# Fitting a minibinder to a VRR-NUC domain

A protein face that mixes aromatic, aliphatic and polar groups poses a chemical problem: a partner must cover the oily patches closely without stranding polar atoms away from water. This site on a bacterial VRR-NUC domain-containing protein spreads such a mixture across strands, loops and helices.

Target sequence: MKSKKVPEKDITRSIRAYLTLRKVFHWKVFQTLGSTPGISDILGILPCRCECGRRYGRMLAIEVKTARGRLSEAQENFLRNAEEAGAVAVVARGVTDLIERGI

Starting minibinder, 79 residues: DSPEAMEELERYMRRFFGNDDPDVEGTEEELEEMFDPFHEVMLGSIVNSPAFKRRQRREFVKEMRKFLRRRRRARRRAG

The binder presents three helices and their connecting loops. Each mutant carries one change to the binder and is compared with the incumbent, the best design so far. All structures and outcomes are computed, and no experiment backs them.

## 1. M13L

Binder Met13, in helix 1, packs against target Ile45 and Gly57. With leucine, predicted binding is much weaker, and the complex cannot be modelled confidently. A branched side chain may fit this surface less well than flexible methionine.

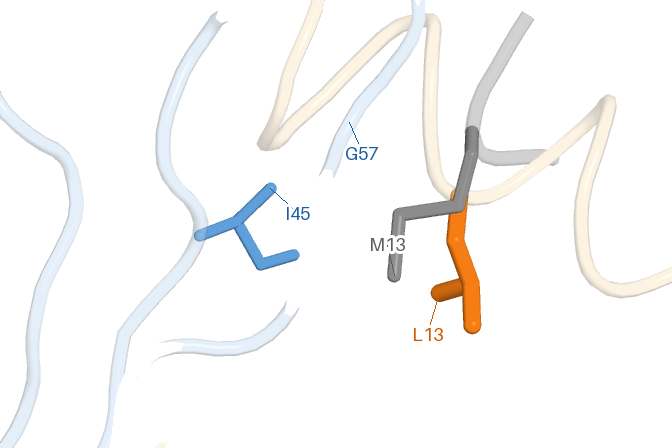
M13L overlaid on the incumbent's pose near target Ile45 and Gly57, with the old side chain gray, the new one orange and target residues blue. In every panel, a dashed line is a polar contact in that particular model; only those that persist from model to model count as bonds in the text.

## 2. F60I

In helix 3, binder Phe60 lies against target Phe25 and Trp27. The isoleucine mutant is a far poorer predicted binder, with no reliable placement. Isoleucine stays hydrophobic but lacks the flat ring that probably suits these aromatic neighbours.

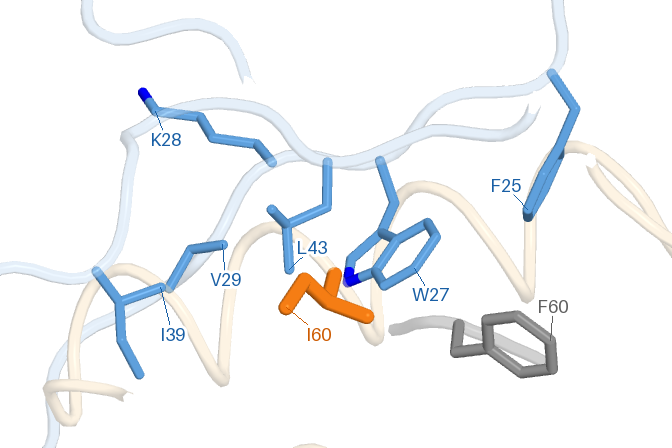
F60I overlaid on the incumbent's pose near target Phe25 and Trp27.

## 3. N19Y

Binder Asn19, in a loop, only grazes target Arg55. Tyrosine sharply reduces predicted binding and leaves the pose uncertain. The ring may be too bulky here, or the loop may depend on asparagine's backbone preferences.

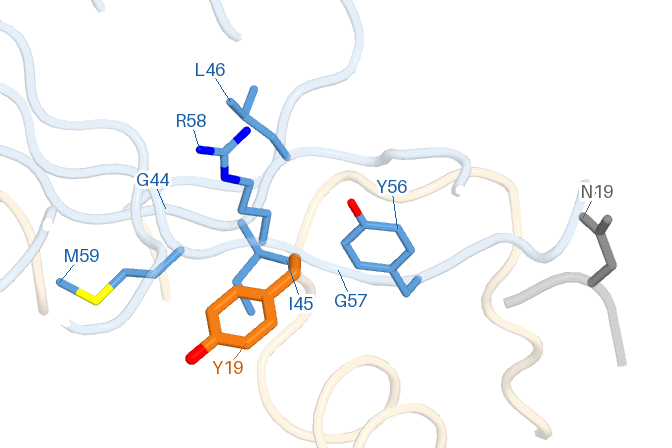
N19Y overlaid on the incumbent's pose near target Tyr56, Gly57 and Arg58.

## 4. M13R

Arginine now replaces binder Met13, the partner of target Ile45 and Gly57. Predicted affinity decreases steeply, and no dependable pose emerges. Burying a charge is probably costly, but leucine's similar result suggests that shape matters too.

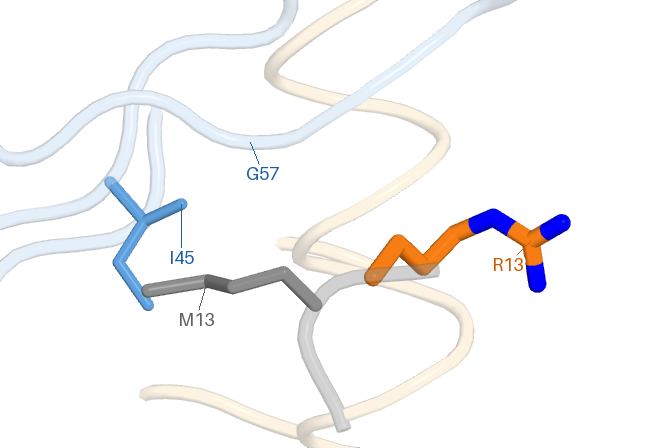
M13R overlaid on the incumbent's pose near target Ile45 and Gly57.

## 5. M64L

Binder Met64, in helix 3, rests on target Phe25. The leucine mutant comes out far behind in the prediction, without a settled binding mode. Methionine's reach and polarizable sulfur may suit the aromatic ring better.

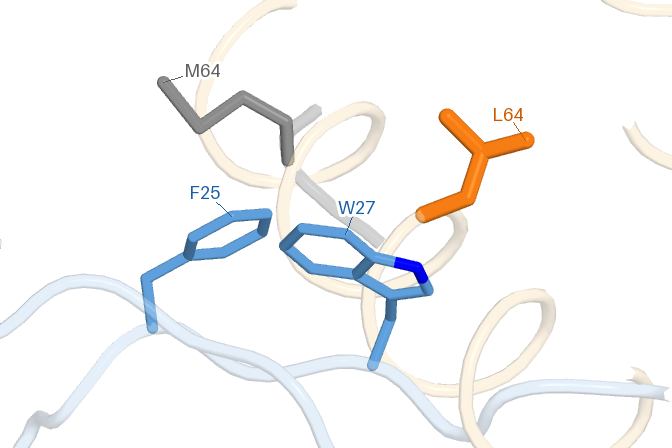
M64L overlaid on the incumbent's pose near target Phe25 and Trp27.

## 6. F38Y

From helix 2, binder Phe38 contacts target Trp27, Leu43 and Met59. Adding a hydroxyl makes predicted binding much weaker and the docking doubtful. These largely nonpolar surroundings probably offer the hydroxyl little in exchange for lost water.

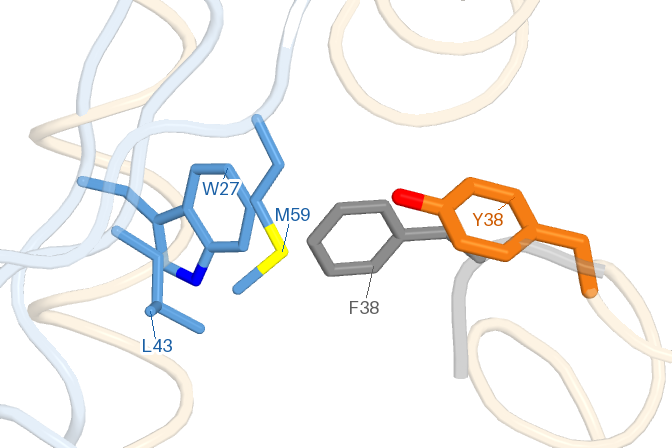
F38Y overlaid on the incumbent's pose near target Trp27, Leu43 and Met59.

## 7. F38W

Tryptophan takes the place of binder Phe38 among target Trp27, Leu43 and Met59. Predicted binding is reduced, though less severely than with tyrosine. The pose is again uncertain; the larger ring system may crowd a space that fits phenylalanine.

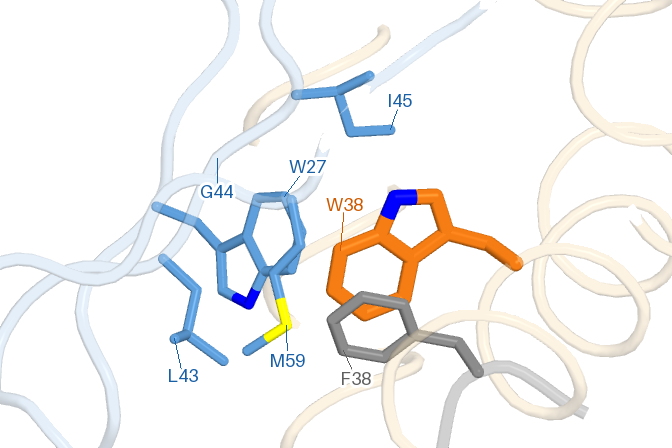
F38W near target Trp27, Leu43, Ile45 and Met59.

## 8. F17Q

Binder Phe17, in helix 1, covers target Phe25, Ile45 and Gly57. With glutamine, predicted affinity falls greatly and the binder finds no convincing position. A polar amide is probably a poor cover for this hydrophobic patch.

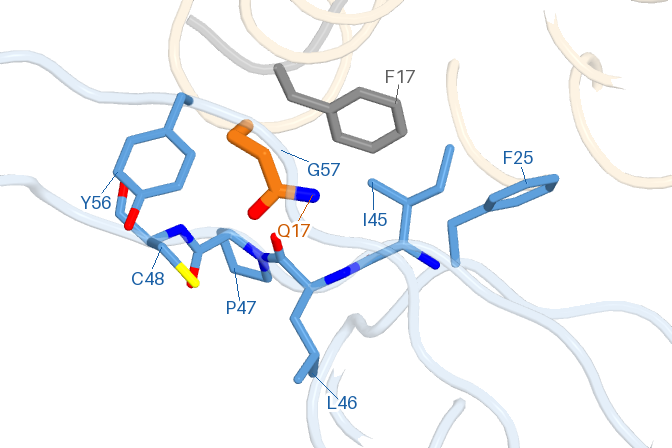
F17Q overlaid on the incumbent's pose near target Phe25, Ile45 and Gly57.

## 9. V47I

Binder Val47, in the loop before helix 3, lightly brushes target Pro37 and Ile39. Isoleucine gives a much poorer predicted binder whose placement is unresolved. Such faint contacts do not explain so large an effect from one added carbon.

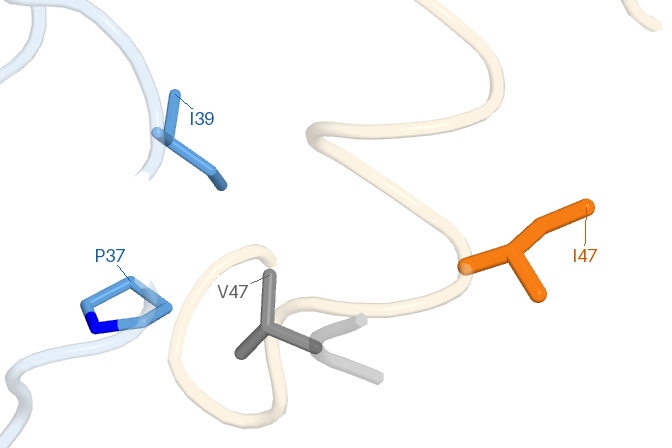
V47I overlaid on the incumbent's pose near target Pro37 and Ile39.

## 10. A51E

Early in helix 3, binder Ala51 makes marginal contact with target Thr32. Glutamate greatly improves predicted binding, and this mutant becomes the incumbent.

Glu51 itself only skims target Thr32 and Leu33. Elsewhere, binder Leu9 and Val41 gain packing on target Met59, and binder Met42 reaches target Ala87, while binder Phe38 loses target Leu43. The benefit may be indirect: a negative charge near a helix's amino end can stabilize it, perhaps helping the whole binder settle.

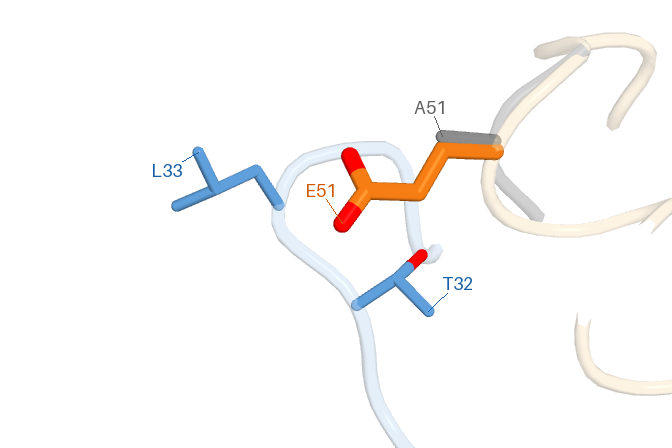
A51E near target Thr32 and Leu33.

## 11. D20E

Binder Asp20, in a loop, has no persistent contact with the target. Lengthening it to glutamate, with Glu51 in place, makes predicted binding far weaker and the pose unreliable. No lost contact at this position accounts for the result.

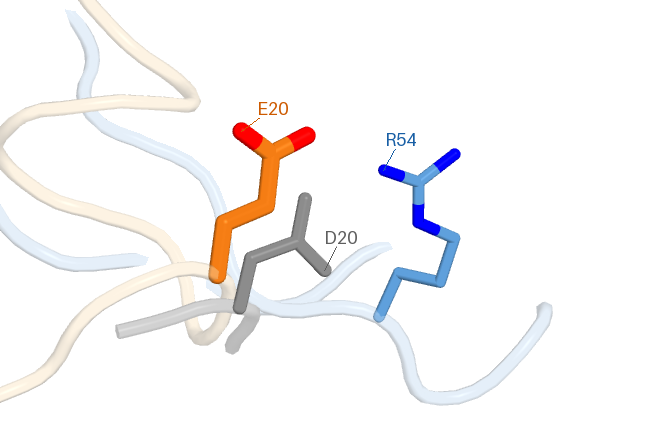
D20E near target Arg54.

## 12. V47P

In the incumbent, binder Val47 packs against target Ile39. The proline mutant comes out ahead in the prediction, so Pro47 is carried forward with Glu51.

Proline gives up that packing and just brushes target Thr36, while binder Phe35 gains contact with target Trp27. Proline restricts the backbone and may hold the loop in a useful shape. Together with the isoleucine result, this suggests that loop geometry matters more here than hydrophobic bulk.

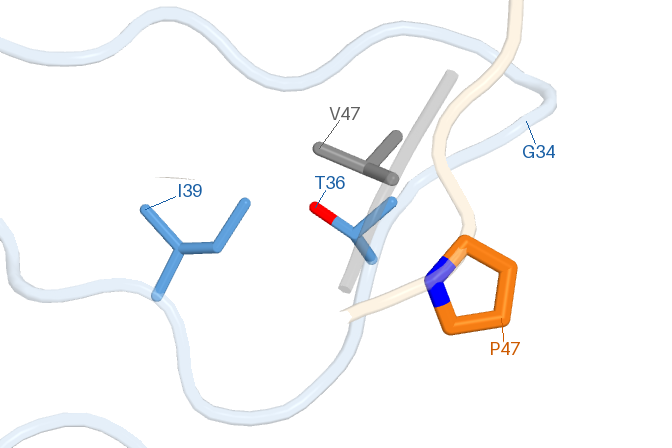
V47P near target Gly34, Thr36 and Ile39.

## 13. R55W

Binder Arg55, in helix 3, lies along target Phe30 and Thr32. With tryptophan, predicted affinity decreases, and the incumbent stands.

Trp55 keeps Thr32 but loses Phe30. Binder Phe35, Met42 and Ile46 also lose target Trp27, Phe78 and Ile39, respectively, although Met42 gains target Ala61 and Ile46 gains target Thr36 and Pro37. Flexible arginine, whose charged end can lie against an aromatic ring, may follow this target loop better than a rigid indole.

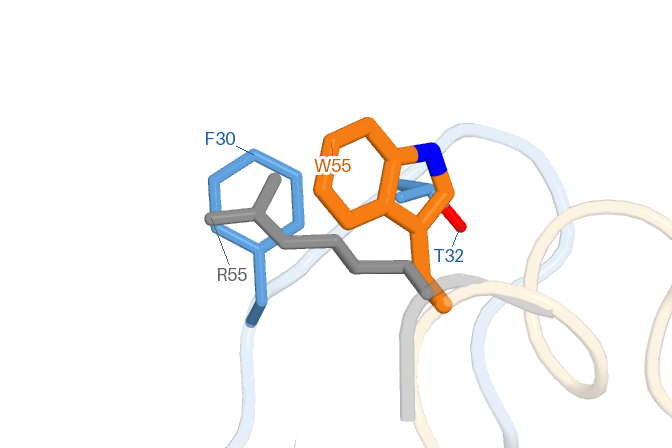
R55W near target Phe30 and Thr32.

## 14. E7A

Binder Glu7, in helix 1, makes no lasting target contact. Predicted binding is essentially unchanged with alanine, and the incumbent stays. Ala7 also remains clear of the target, so this side chain seems to contribute little to the interface.

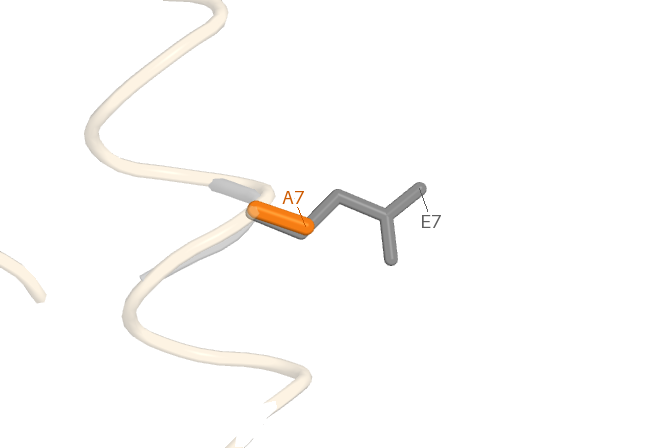
E7A, with no target residue close enough to be drawn.

## 15. D20E

Glutamate again replaces binder Asp20, still without a steady target partner, now in the presence of both Glu51 and Pro47. Predicted affinity stays about the same, and the change is not kept. Glu20 forms no regular contact either. Since the same change was very costly before Pro47, proline may have made the complex more tolerant.

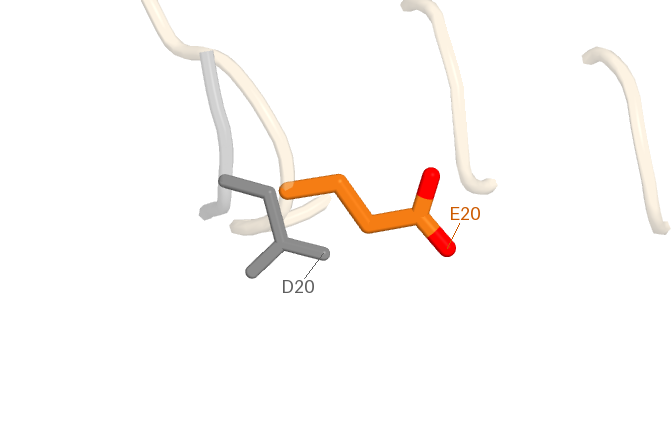
D20E, with no target residue near enough to be shown.

## 16. F67M

Binder Phe67, in helix 3, spans target Lys23, Val24 and Phe25. The methionine mutant is a much poorer predicted binder.

Met67 retains only Phe25. Binder Phe17, Phe38 and Met42 lose target Gly57, Ile45 and Phe78, respectively, while binder Phe17, Ser49 and Phe52 gain target Phe25, Gly34 and Ser35. The broad ring probably anchors this edge of the interface, and its removal may let the binder shift.

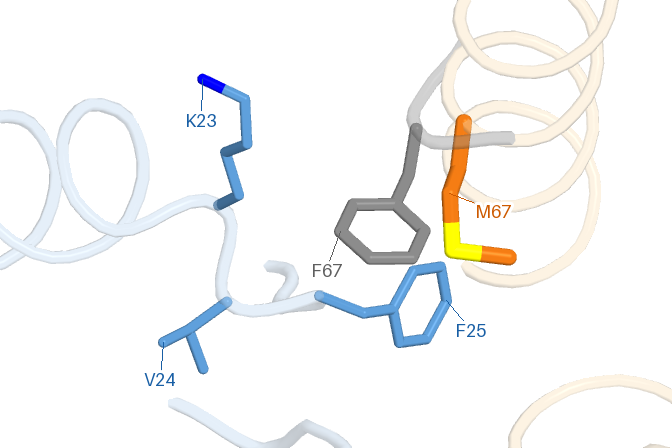
F67M near target Lys23, Val24 and Phe25.

## 17. F38Q

Binder Phe38 now sits against target Trp27, Ile45 and Met59. Glutamine leaves the design far behind in the prediction, with no trustworthy pose. Considered alongside tyrosine and tryptophan, it suggests that this position needs both nonpolar character and the right size.

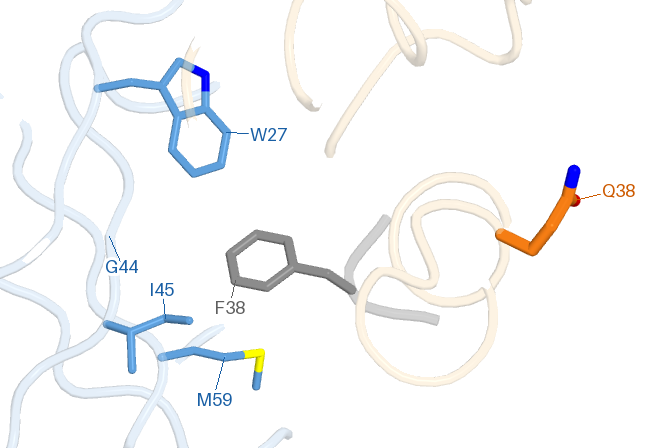
F38Q overlaid on the incumbent's pose near target Trp27, Ile45 and Met59.

## What the target wants

The best design combines A51E and V47P. It is a far better predicted binder than the start, and its interface is modelled with confidence.

Final sequence: DSPEAMEELERYMRRFFGNDDPDVEGTEEELEEMFDPFHEVMLGSIPNSPEFKRRQRREFVKEMRKFLRRRRRARRRAG

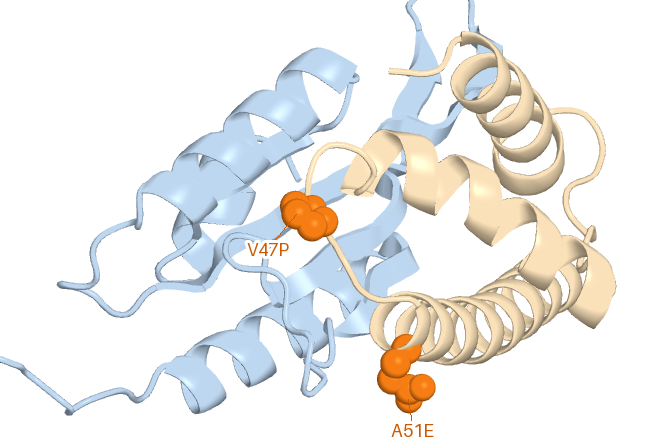
The final complex, with the target pale blue, the binder pale orange and the side chains that differ from the start as orange spheres.

The predictions favor close hydrophobic packing on the target's strands. Binder Met13 and Phe17 cover target Ile45 and Gly57, and binder Phe38 meets target Trp27, Ile45 and Met59. Binder Phe60, Met64 and Phe67 gather around target Phe25. Phenylalanine and methionine are preferred at their respective positions over every replacement tried, although many comparisons come from the starting design, which may have been easy to unsettle.

Binder Met42, Leu43, Ile46 and Phe52 extend the packing across target Phe78, Ile39 and Val29. Binder Asn19, Ser45 and Gln56 add hydrogen bonds to target Arg55's backbone, Asn81, and Trp27 and Phe30's backbone, respectively. Of these binder residues, only Asn19 is tested.

At the margins, the predictions favor proline at binder position 47, glutamate at 51 and arginine at 55, the first two probably for their effect on the binder's shape. They disfavor polar or charged groups in the hydrophobic core of the interface, aliphatic substitutes for its rings, leucine for the methionines tested, and bulky aromatics at binder positions 19 and 55.